Designing an antibody against Cas2

The target is the CRISPR-associated endoribonuclease Cas2, part of the machinery that captures new spacers for prokaryotic immunity. The site spans a helix, the strand that follows it, part of a neighboring helix and a stretch near the C-terminus.

The target sequence is: MTENMYYVAYDITDNDVRTAVIQILKNAGFTRIQKSVFCGKISGQQKKDIIEMVKTQITDNDSFYMFLACKQCFGKITIVGKPFDKEYVSNEKGAEVF

The starting antibody Fv is: VH: EVKLLESGPGLVQPSQTLSLTCTVSGFSLTSYQVSWVRQPPGKGLEWIAAIYAFGQKQYNSALKSRLSINRDTSKSQVFLKMNSLQTEDTAIYFCTRGKGLGALDYWGPGTMVTVSS VL: DIQMTQSPPSLSASLGDKVTITCQASQDIFGEVAWYQQKPGKAPRQLIRYASKLALGTPSRFSGSGSGRDFSFSISNVASEDIASYYCLQFFTGMTFGAGTKLEIK

This is the structural model for those sequences.
Amino acid sequence: MTENMYYVAYDITDNDVRTAVIQILKNAGFTRIQKSVFCGKISGQQKKDIIEMVKTQITDNDSFYMFLACKQCFGKITIVGKPFDKEYVSNEKGAEVF
Amino acid sequence: EVKLLESGPGLVQPSQTLSLTCTVSGFSLTSYQVSWVRQPPGKGLEWIAAIYAFGQKQYNSALKSRLSINRDTSKSQVFLKMNSLQTEDTAIYFCTRGKGLGALDYWGPGTMVTVSS
Amino acid sequence: DIQMTQSPPSLSASLGDKVTITCQASQDIFGEVAWYQQKPGKAPRQLIRYASKLALGTPSRFSGSGSGRDFSFSISNVASEDIASYYCLQFFTGMTFGAGTKLEIK
Repeated sequence: MTENMYYVAYDITDNDVRTAVIQILKNAGFTRIQKSVFCGKISGQQKKDIIEMVKTQITDNDSFYMFLACKQCFGKITIVGKPFDKEYVSNEKGAEVF
Repeated sequence: EVKLLESGPGLVQPSQTLSLTCTVSGFSLTSYQVSWVRQPPGKGLEWIAAIYAFGQKQYNSALKSRLSINRDTSKSQVFLKMNSLQTEDTAIYFCTRGKGLGALDYWGPGTMVTVSS
Repeated sequence: DIQMTQSPPSLSASLGDKVTITCQASQDIFGEVAWYQQKPGKAPRQLIRYASKLALGTPSRFSGSGSGRDFSFSISNVASEDIASYYCLQFFTGMTFGAGTKLEIK
């Protein structure tokens, strides 16, 4: 089963809705890398399942973006300030971050 | 009723491979993560590995090269393998479940693993 | 890796006291901390989840608070059954337990 790396960024105002979305992502094995940014590796079917679950939670004023990160693209992310553990997130050795 | 139960070999020799099984009931492995946590005698708790509801795996970075976590969802079992055992791996090994922001909410009673010549 | 610095390592209290245990994370963990009680020879029991929410069956004399990097766990009206070791857990990225605090009753 083919898995791809995704970044997720969301803007959700209601605390209960935001908590529900965070629980969906964490239960799916996504790693939280910033307050409203997650990163994780999932199959195409798992992506569809996550989207369906998130749709039941959010409103028209909320946003939930999933950005596909190809393997090479993931290694090229520029980080300024506090890094996240790329190896932990991808289950691979990542490029050095600073 | 949620239950987790660890089983393992008890005594193993250094350099051997540890194999542990966590058998769960009262919840589905496709709905909850299961983690392994160990505790050396007289010491604190150390998270080792997790397998999430979708089957994604995460490992303690210091131990990752020696660990493998797997599951059989139809048998409600989670497995931990740890290669190249050393005496420092002597500990009680717990399996525990979690979901989202609930962290690790139910724990097994633990199984003692002694690594000794 | 996220470090959790728990203090104090041990603590002695009288019945009825209020005690407070702290954990400091090496980075902001956005409230993703839980607190556990472990009695000798037993598995840990979750008391607090998500910084301040009582786990099912946790007496109200237990409480948690904090944000950012700094988190506190308190027991009001300490009772003899509270003799145990207490651990914080961060679950923001991976999982890291604090070193623990042993509570004794005078």

Residues are numbered sequentially along each chain, not by an antibody scheme. Every structure and outcome here is computed, and none has been checked by experiment. Each round edits the incumbent, the best design so far, and is compared with it. Antibody residues are marked heavy-chain or light-chain, and unmarked residues belong to the target.

What does heavy-chain Gln58Lys + light-chain Gly94Ala do to the starting design? Predicted binding is improved, and both edits are carried forward. The glutamine, in CDR-H2, packed and hydrogen-bonded against Tyr88. The longer lysine still packs there and bonds to its backbone, while also reaching the Val89 backbone and Asn91. In CDR-L3, the alanine keeps glycine's backbone bond to Tyr88 and adds packing. Elsewhere, heavy-chain Lys64 gains a salt bridge with Glu87. A closer fit to this stretch probably helps, though neither edit can be credited alone.

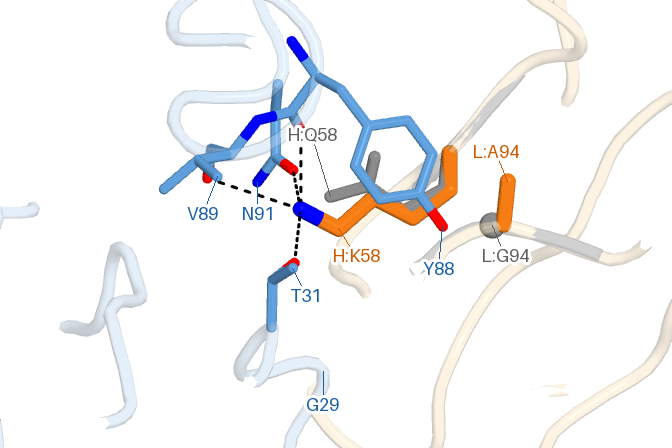
Heavy-chain Gln58Lys + light-chain Gly94Ala near Tyr88, Val89 and Asn91, with old side chains gray, new ones orange and target residues blue. Each close-up shows one of several predicted models, with close polar atoms joined by dashes; the text counts only contacts that most of the models share.

How does heavy-chain Gln56Tyr + light-chain Phe91Glu + Phe92Trp fare? Predicted affinity falls, so the incumbent stays. The tyrosine trades glutamine's hydrogen bonds with Gln46 and the Lys41 backbone for packing and a bond to the Val89 backbone. Tryptophan extends the packing on Arg32 to Gln34, but glutamate gives up the ring's packing on Lys26. Heavy-chain Lys58 also loses its bonds to Tyr88, Val89 and Asn91, which may outweigh the gains.

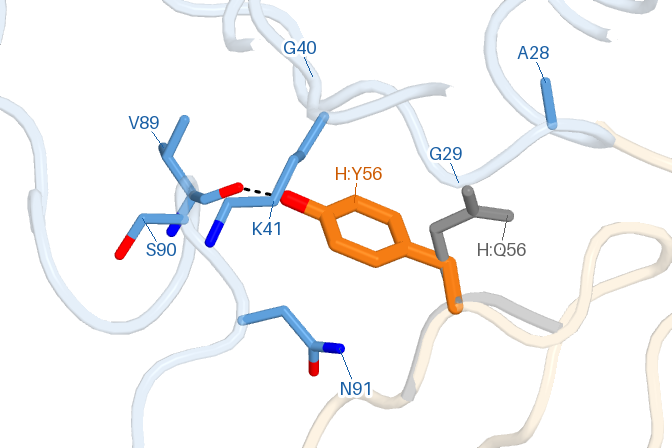
Heavy-chain Gln56Tyr beside Gly29, Lys41, Val89 and Ser90.

What about heavy-chain Gln33Glu + Lys58Gln? Computed binding goes down sharply, and the pair is dropped. No reliable pose emerges, so there are no new contacts to read. The edits remove the lysine that reached Val89 and Asn91 and put a negative charge where CDR-H1 only grazed Asn27. Either could be responsible.

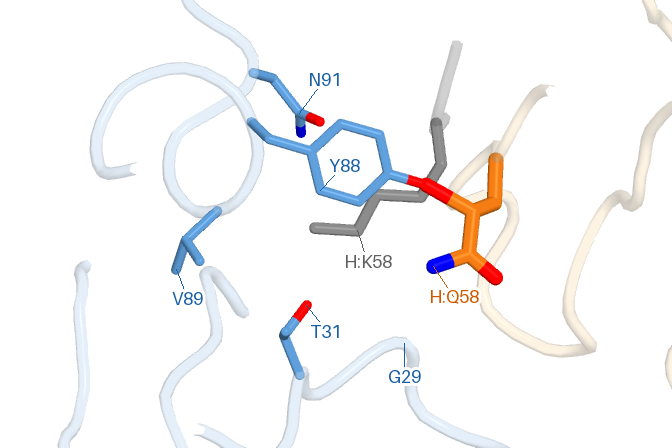
Heavy-chain Lys58Gln near Tyr88, Val89 and Asn91.

Does heavy-chain Tyr52Ser + Leu101Ile make a difference? The pair is predicted to be about neutral and is not kept. Serine only brushes the area around Gly29, where the tyrosine packed. In CDR-H3, isoleucine stays on Ile22 but exchanges leucine's contacts with Gln23 and Lys26 for Thr19. This helix face seems to accept either aliphatic shape, and new packing by heavy-chain Trp47 on Tyr88 may offset the losses.

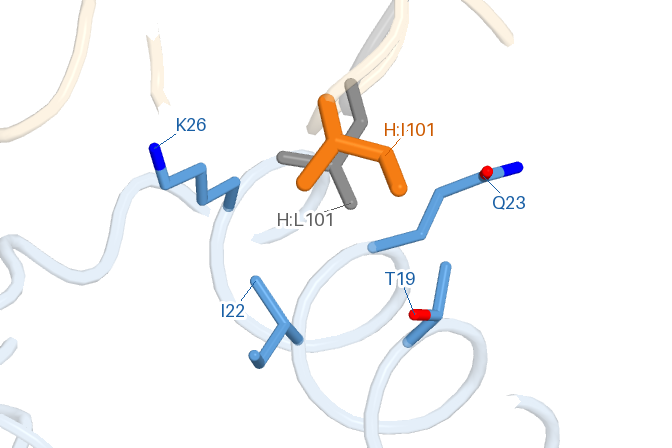
Heavy-chain Leu101Ile beside Thr19, Ile22, Gln23 and Lys26.

What comes of heavy-chain Ser31Gln + light-chain Gln27Tyr? Predicted binding is essentially unchanged, and the incumbent holds. The heavy-chain residue bonds to Asn27 through its backbone, which glutamine can do as well as serine. The light-chain tyrosine, in CDR-L1, rests on Lys82 just as the glutamine did.

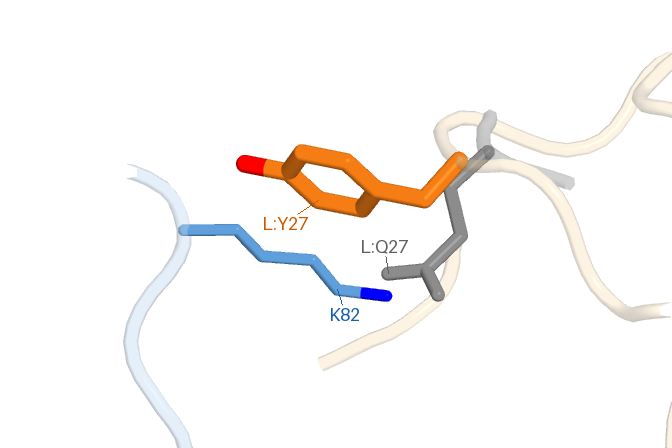
Light-chain Gln27Tyr next to Lys82.

How does the interface respond to heavy-chain Phe54Ile + Tyr59Leu? The change is computed to be strongly unfavorable and is discarded. Isoleucine still touches Ala28 and Gln46 but no longer reaches Ile50, and leucine loses the tyrosine's packing on Lys93. Hydrogen bonds from other residues to Asn27, Gln46 and Lys93 disappear too. These CDR-H2 positions may need the reach and flat face of a ring, beyond simple hydrophobicity.

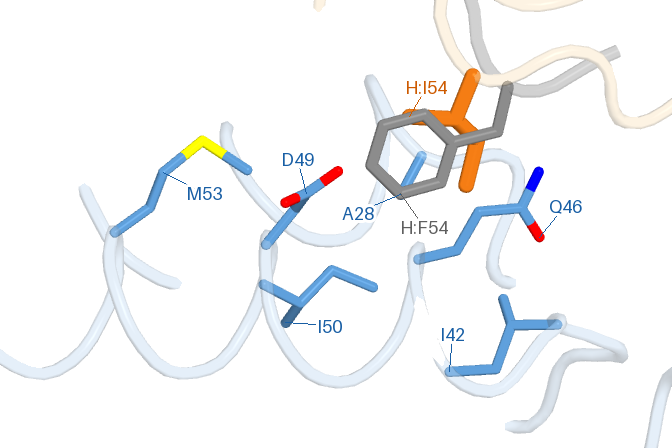
Heavy-chain Phe54Ile near Ala28, Gln46 and Ile50.

What happens with heavy-chain Tyr52Phe + Gly100Ser? Predicted binding is reduced, leaving the incumbent in place. Phenylalanine packs on Gly29 as tyrosine did. Where glycine only skimmed the helix, serine packs on Gln23 and bonds to its backbone and to Asn27, while light-chain Phe91 loses its packing on Lys26. The contacts do not readily explain the decline, although CDR-H3 may depend on glycine's flexibility.

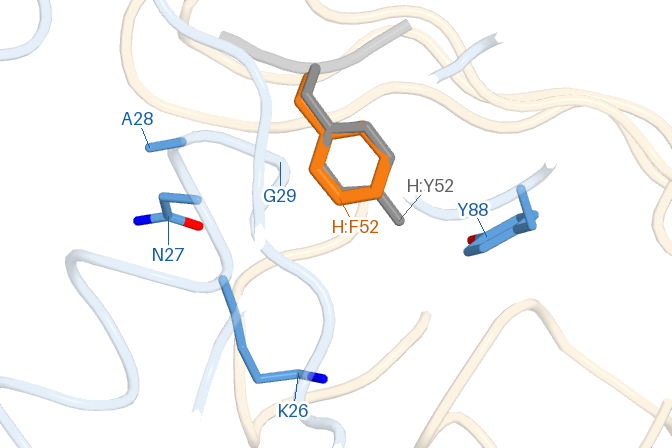
Heavy-chain Tyr52Phe near Asn27, Ala28 and Gly29.

Where does heavy-chain Gly100Ala + light-chain Glu32Arg lead? Predicted affinity falls steeply, and neither edit survives. The complex can no longer be modelled with confidence. The glutamate packed on Lys26 and formed salt bridges with it and Arg32, so arginine would put a positive charge between positive neighbors. Repulsion is a likely cause, though the methyl group added beside the helix may contribute.

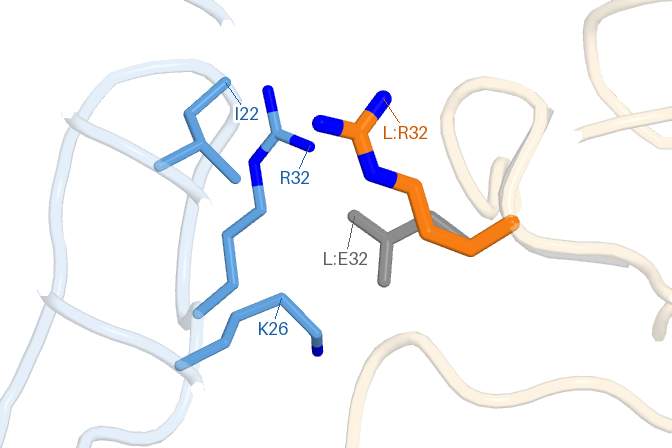
Light-chain Glu32Arg, laid onto the earlier design's pose, near Ile22, Lys26 and Arg32.

What is the effect of heavy-chain Lys58Gln + light-chain Phe91Asp? It is predicted to be deleterious, so the incumbent remains. Glutamine holds Tyr88 and Asn91 but misses the Val89 backbone, and heavy-chain Lys64 loses its salt bridge. Aspartate replaces the ring's packing on Lys26 with a salt bridge, apparently too little compensation. Because a pose survives here, heavy-chain Lys58Gln alone probably does not explain the collapse seen when it accompanied heavy-chain Gln33Glu.

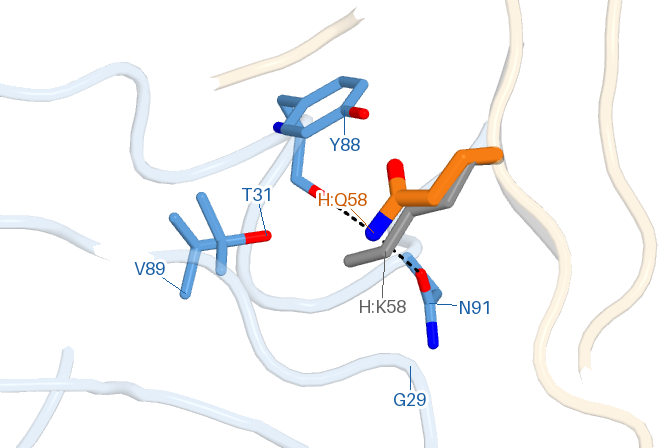
Heavy-chain Lys58Gln with Gly29, Thr31, Tyr88, Val89 and Asn91.

And heavy-chain Ala53Ile + light-chain Phe92Thr? Computed binding goes up, making this the new incumbent. Isoleucine keeps alanine's backbone-to-backbone bond with Asn27 and now packs against that residue too. Threonine gives up phenylalanine's packing on Arg32 and backbone bond to Lys26. Meanwhile, heavy-chain Gly100 gains a backbone bond to Asn27 as heavy-chain Ser31 loses its own, and light-chain Phe30 reaches Gln34. A snugger fit around Asn27 is a plausible explanation, but the edits are not tested apart.

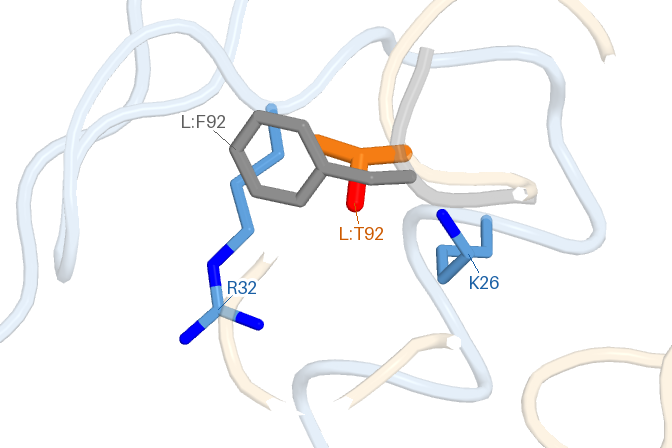
Light-chain Phe92Thr near Lys26 and Arg32.

How does heavy-chain Gly100Asn + Gly102Ile turn out? Predicted binding is greatly reduced, and both glycines stay. Asparagine packs on Gln23 and Asn27 and replaces glycine's backbone bond with a side-chain bond. Isoleucine finds no lasting contact. In CDR-H2, heavy-chain Ile53 and Phe54 lose their backbone bonds to Asn27 and Gln46, suggesting that bulk in CDR-H3 unseats the neighboring loop.

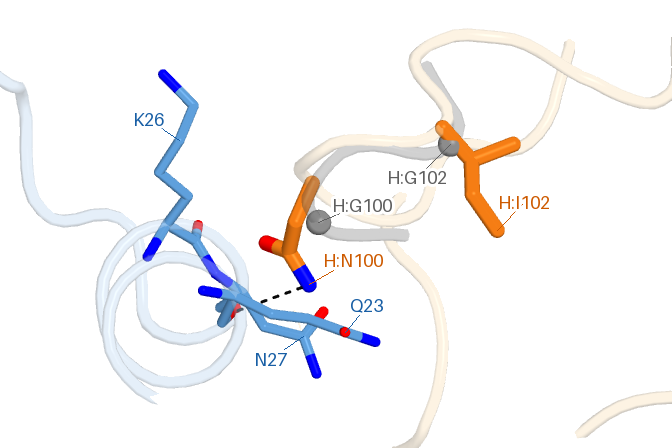
Heavy-chain Gly100Asn + Gly102Ile near Gln23, Lys26 and Asn27.

What follows from heavy-chain Gly100Ser + light-chain Glu32Tyr + Phe91Trp? The set is computed to be highly unfavorable and is rejected. It yields no trustworthy pose. Tyrosine cannot make glutamate's salt bridges with Lys26 and Arg32, and tryptophan may crowd the spot where phenylalanine packed on Lys26. The same serine left a pose intact in an earlier design, so suspicion leans toward the light-chain edits.

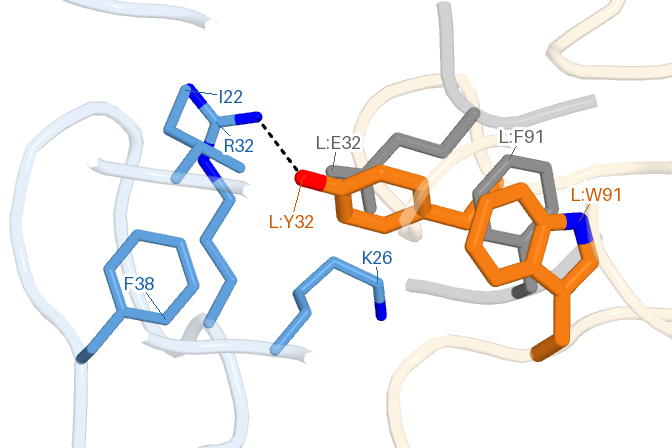
Light-chain Glu32Tyr + Phe91Trp near Ile22, Lys26, Arg32 and Phe38.

Does heavy-chain Lys57Thr + Lys99Val + Gly102Glu shift anything? Predicted affinity stays about level, and the edits are set aside. Threonine gains a backbone bond to Asn91, which the lysine hardly touched, while heavy-chain Phe54 loses one to Gln46. Valine and glutamate remain at the fringe of Asn27 and Gln23, respectively. Such peripheral positions appear to tolerate even changes of charge.

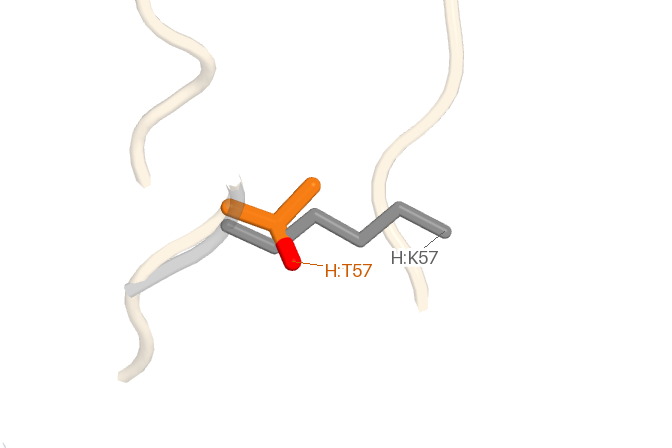
Heavy-chain Lys57Thr, with no target residue close enough to be drawn.

What does heavy-chain Lys58Arg + Gly102Phe + light-chain Thr93Ile bring? Computed binding goes down, and the incumbent stands. Arginine gains a salt bridge with Glu92 and a bond to the Gly29 backbone, but loses lysine's bonds to Tyr88 and Asn91. Heavy-chain Lys64 also parts from Glu87. Phenylalanine, like glycine, scarcely meets Gln23, and isoleucine packs on Thr31 and Tyr88 as threonine did. Positive charge alone seems insufficient to reproduce the lysine's fit.

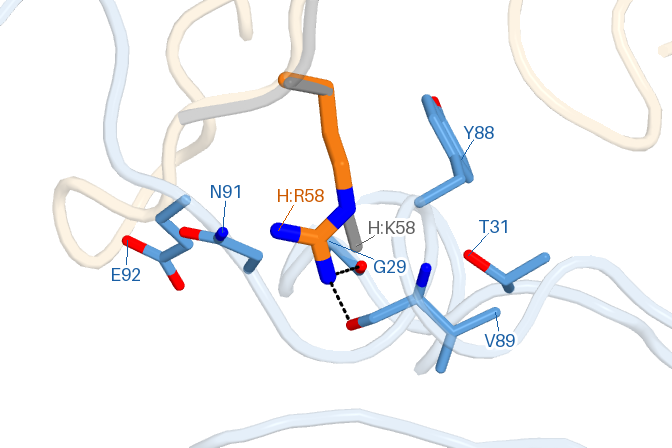
Heavy-chain Lys58Arg near Gly29, Tyr88, Val89, Asn91 and Glu92.

How about heavy-chain Gln56Arg + Tyr59Leu + Leu101Ser? The combination is predicted to be deleterious and goes no further. Arginine keeps the bond to the Lys41 backbone and adds a salt bridge with Glu3. However, leucine again loses Lys93, and the small, polar serine abandons the packing on Thr19, Ile22 and Lys26. Light-chain Glu32 and Phe91 stop packing on Lys26 as well. The lost nonpolar contact probably costs more than the charge pair returns.

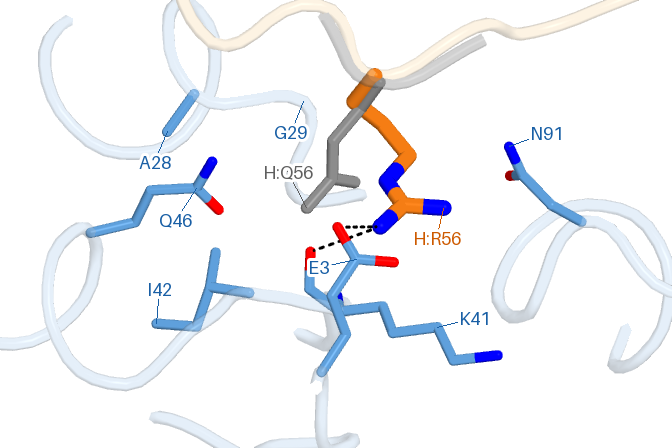
Heavy-chain Gln56Arg near Glu3, Lys41 and Gln46.

What results from heavy-chain Lys58Asn + Lys99Arg? Predicted affinity falls, so both lysines are retained. Asparagine bonds to Tyr88 and the Gly29 backbone but seems too short to reach Val89 and Asn91. The arginine stays as marginal to Asn27 as the lysine was, making the asparagine the likelier cause.

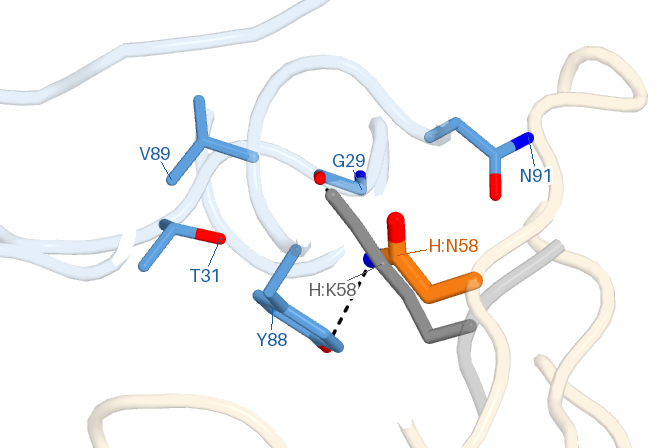
Heavy-chain Lys58Asn near Gly29, Tyr88, Val89 and Asn91.

What does the model make of heavy-chain Gln33Ile + Tyr59Trp + Lys99Val? Predicted binding is improved, and this design becomes the incumbent. Isoleucine packs on Asn27, where glutamine had no stable contact. The broader tryptophan ring covers Asn91 as well as Lys93, and heavy-chain Asn83 gains a bond to the Val97 backbone. Valine remains peripheral and was part of a neutral round earlier, so the other two edits are the likelier contributors.

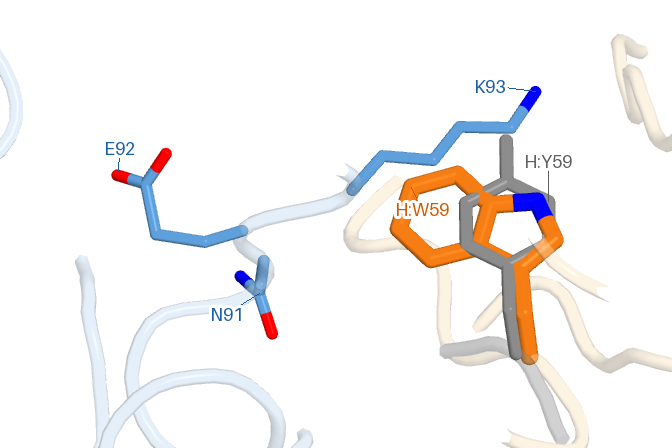
Heavy-chain Tyr59Trp beside Asn91, Glu92 and Lys93.

How does heavy-chain Phe54Ala + light-chain Phe30Ser + Thr92Arg compare? It is computed to be unfavorable and is not adopted. Alanine contacts Gln46 but loses the ring's packing on Ala28 and Ile50. Serine gives up the packing on Arg32, Gln34 and Lys35. Arginine packs on Arg32, which threonine only grazed, but brings like charges together. Both the missing rings and the repulsion could contribute.

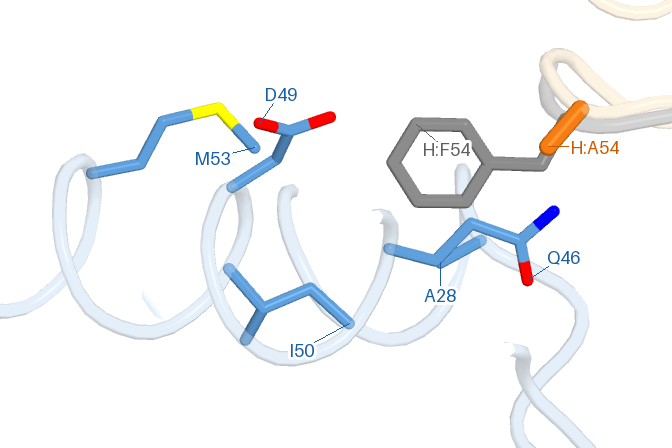
Heavy-chain Phe54Ala near Ala28, Gln46 and Ile50.

The best design carries heavy-chain Gln33Ile + Ala53Ile + Gln58Lys + Tyr59Trp + Lys99Val and light-chain Phe92Thr + Gly94Ala. Its predicted binding is greatly improved over the start, and its interface is modelled with confidence.

Its sequence is: VH: EVKLLESGPGLVQPSQTLSLTCTVSGFSLTSYIVSWVRQPPGKGLEWIAAIYIFGQKKWNSALKSRLSINRDTSKSQVFLKMNSLQTEDTAIYFCTRGVGLGALDYWGPGTMVTVSS VL: DIQMTQSPPSLSASLGDKVTITCQASQDIFGEVAWYQQKPGKAPRQLIRYASKLALGTPSRFSGSGSGRDFSFSISNVASEDIASYYCLQFTTAMTFGAGTKLEIK

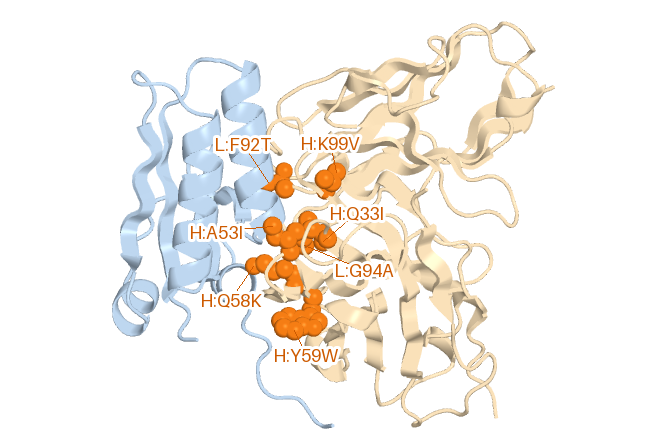
The whole final complex, with the target pale blue, the antibody pale orange and side chains that differ from the start shown as orange spheres.

What, then, does this target want? Since edits always came in groups, each preference is an inference. Around Asn27, the predictions favor nonpolar packing from heavy-chain Ile33 and Ile53, with glycine left at heavy-chain position 100. They favor leucine or isoleucine at heavy-chain position 101 against Ile22, and heavy-chain Phe54 across Ala28, Gln46 and Ile50. The basic patch of Lys26, Arg32 and Lys35 suits the acidic light-chain Glu32, flanked by the rings of light-chain Phe30 and Phe91. Along Tyr88 to Lys93, they favor the long hydrogen-bond donor heavy-chain Lys58, a large aromatic at heavy-chain position 59 and the small light-chain Ala94.

The predictions disfavor positive charge facing Lys26 and Arg32, any of the side chains tried at heavy-chain position 100, smaller replacements for the rings at heavy-chain positions 54 and 59, and new salt bridges bought at the expense of existing packing or hydrogen bonds.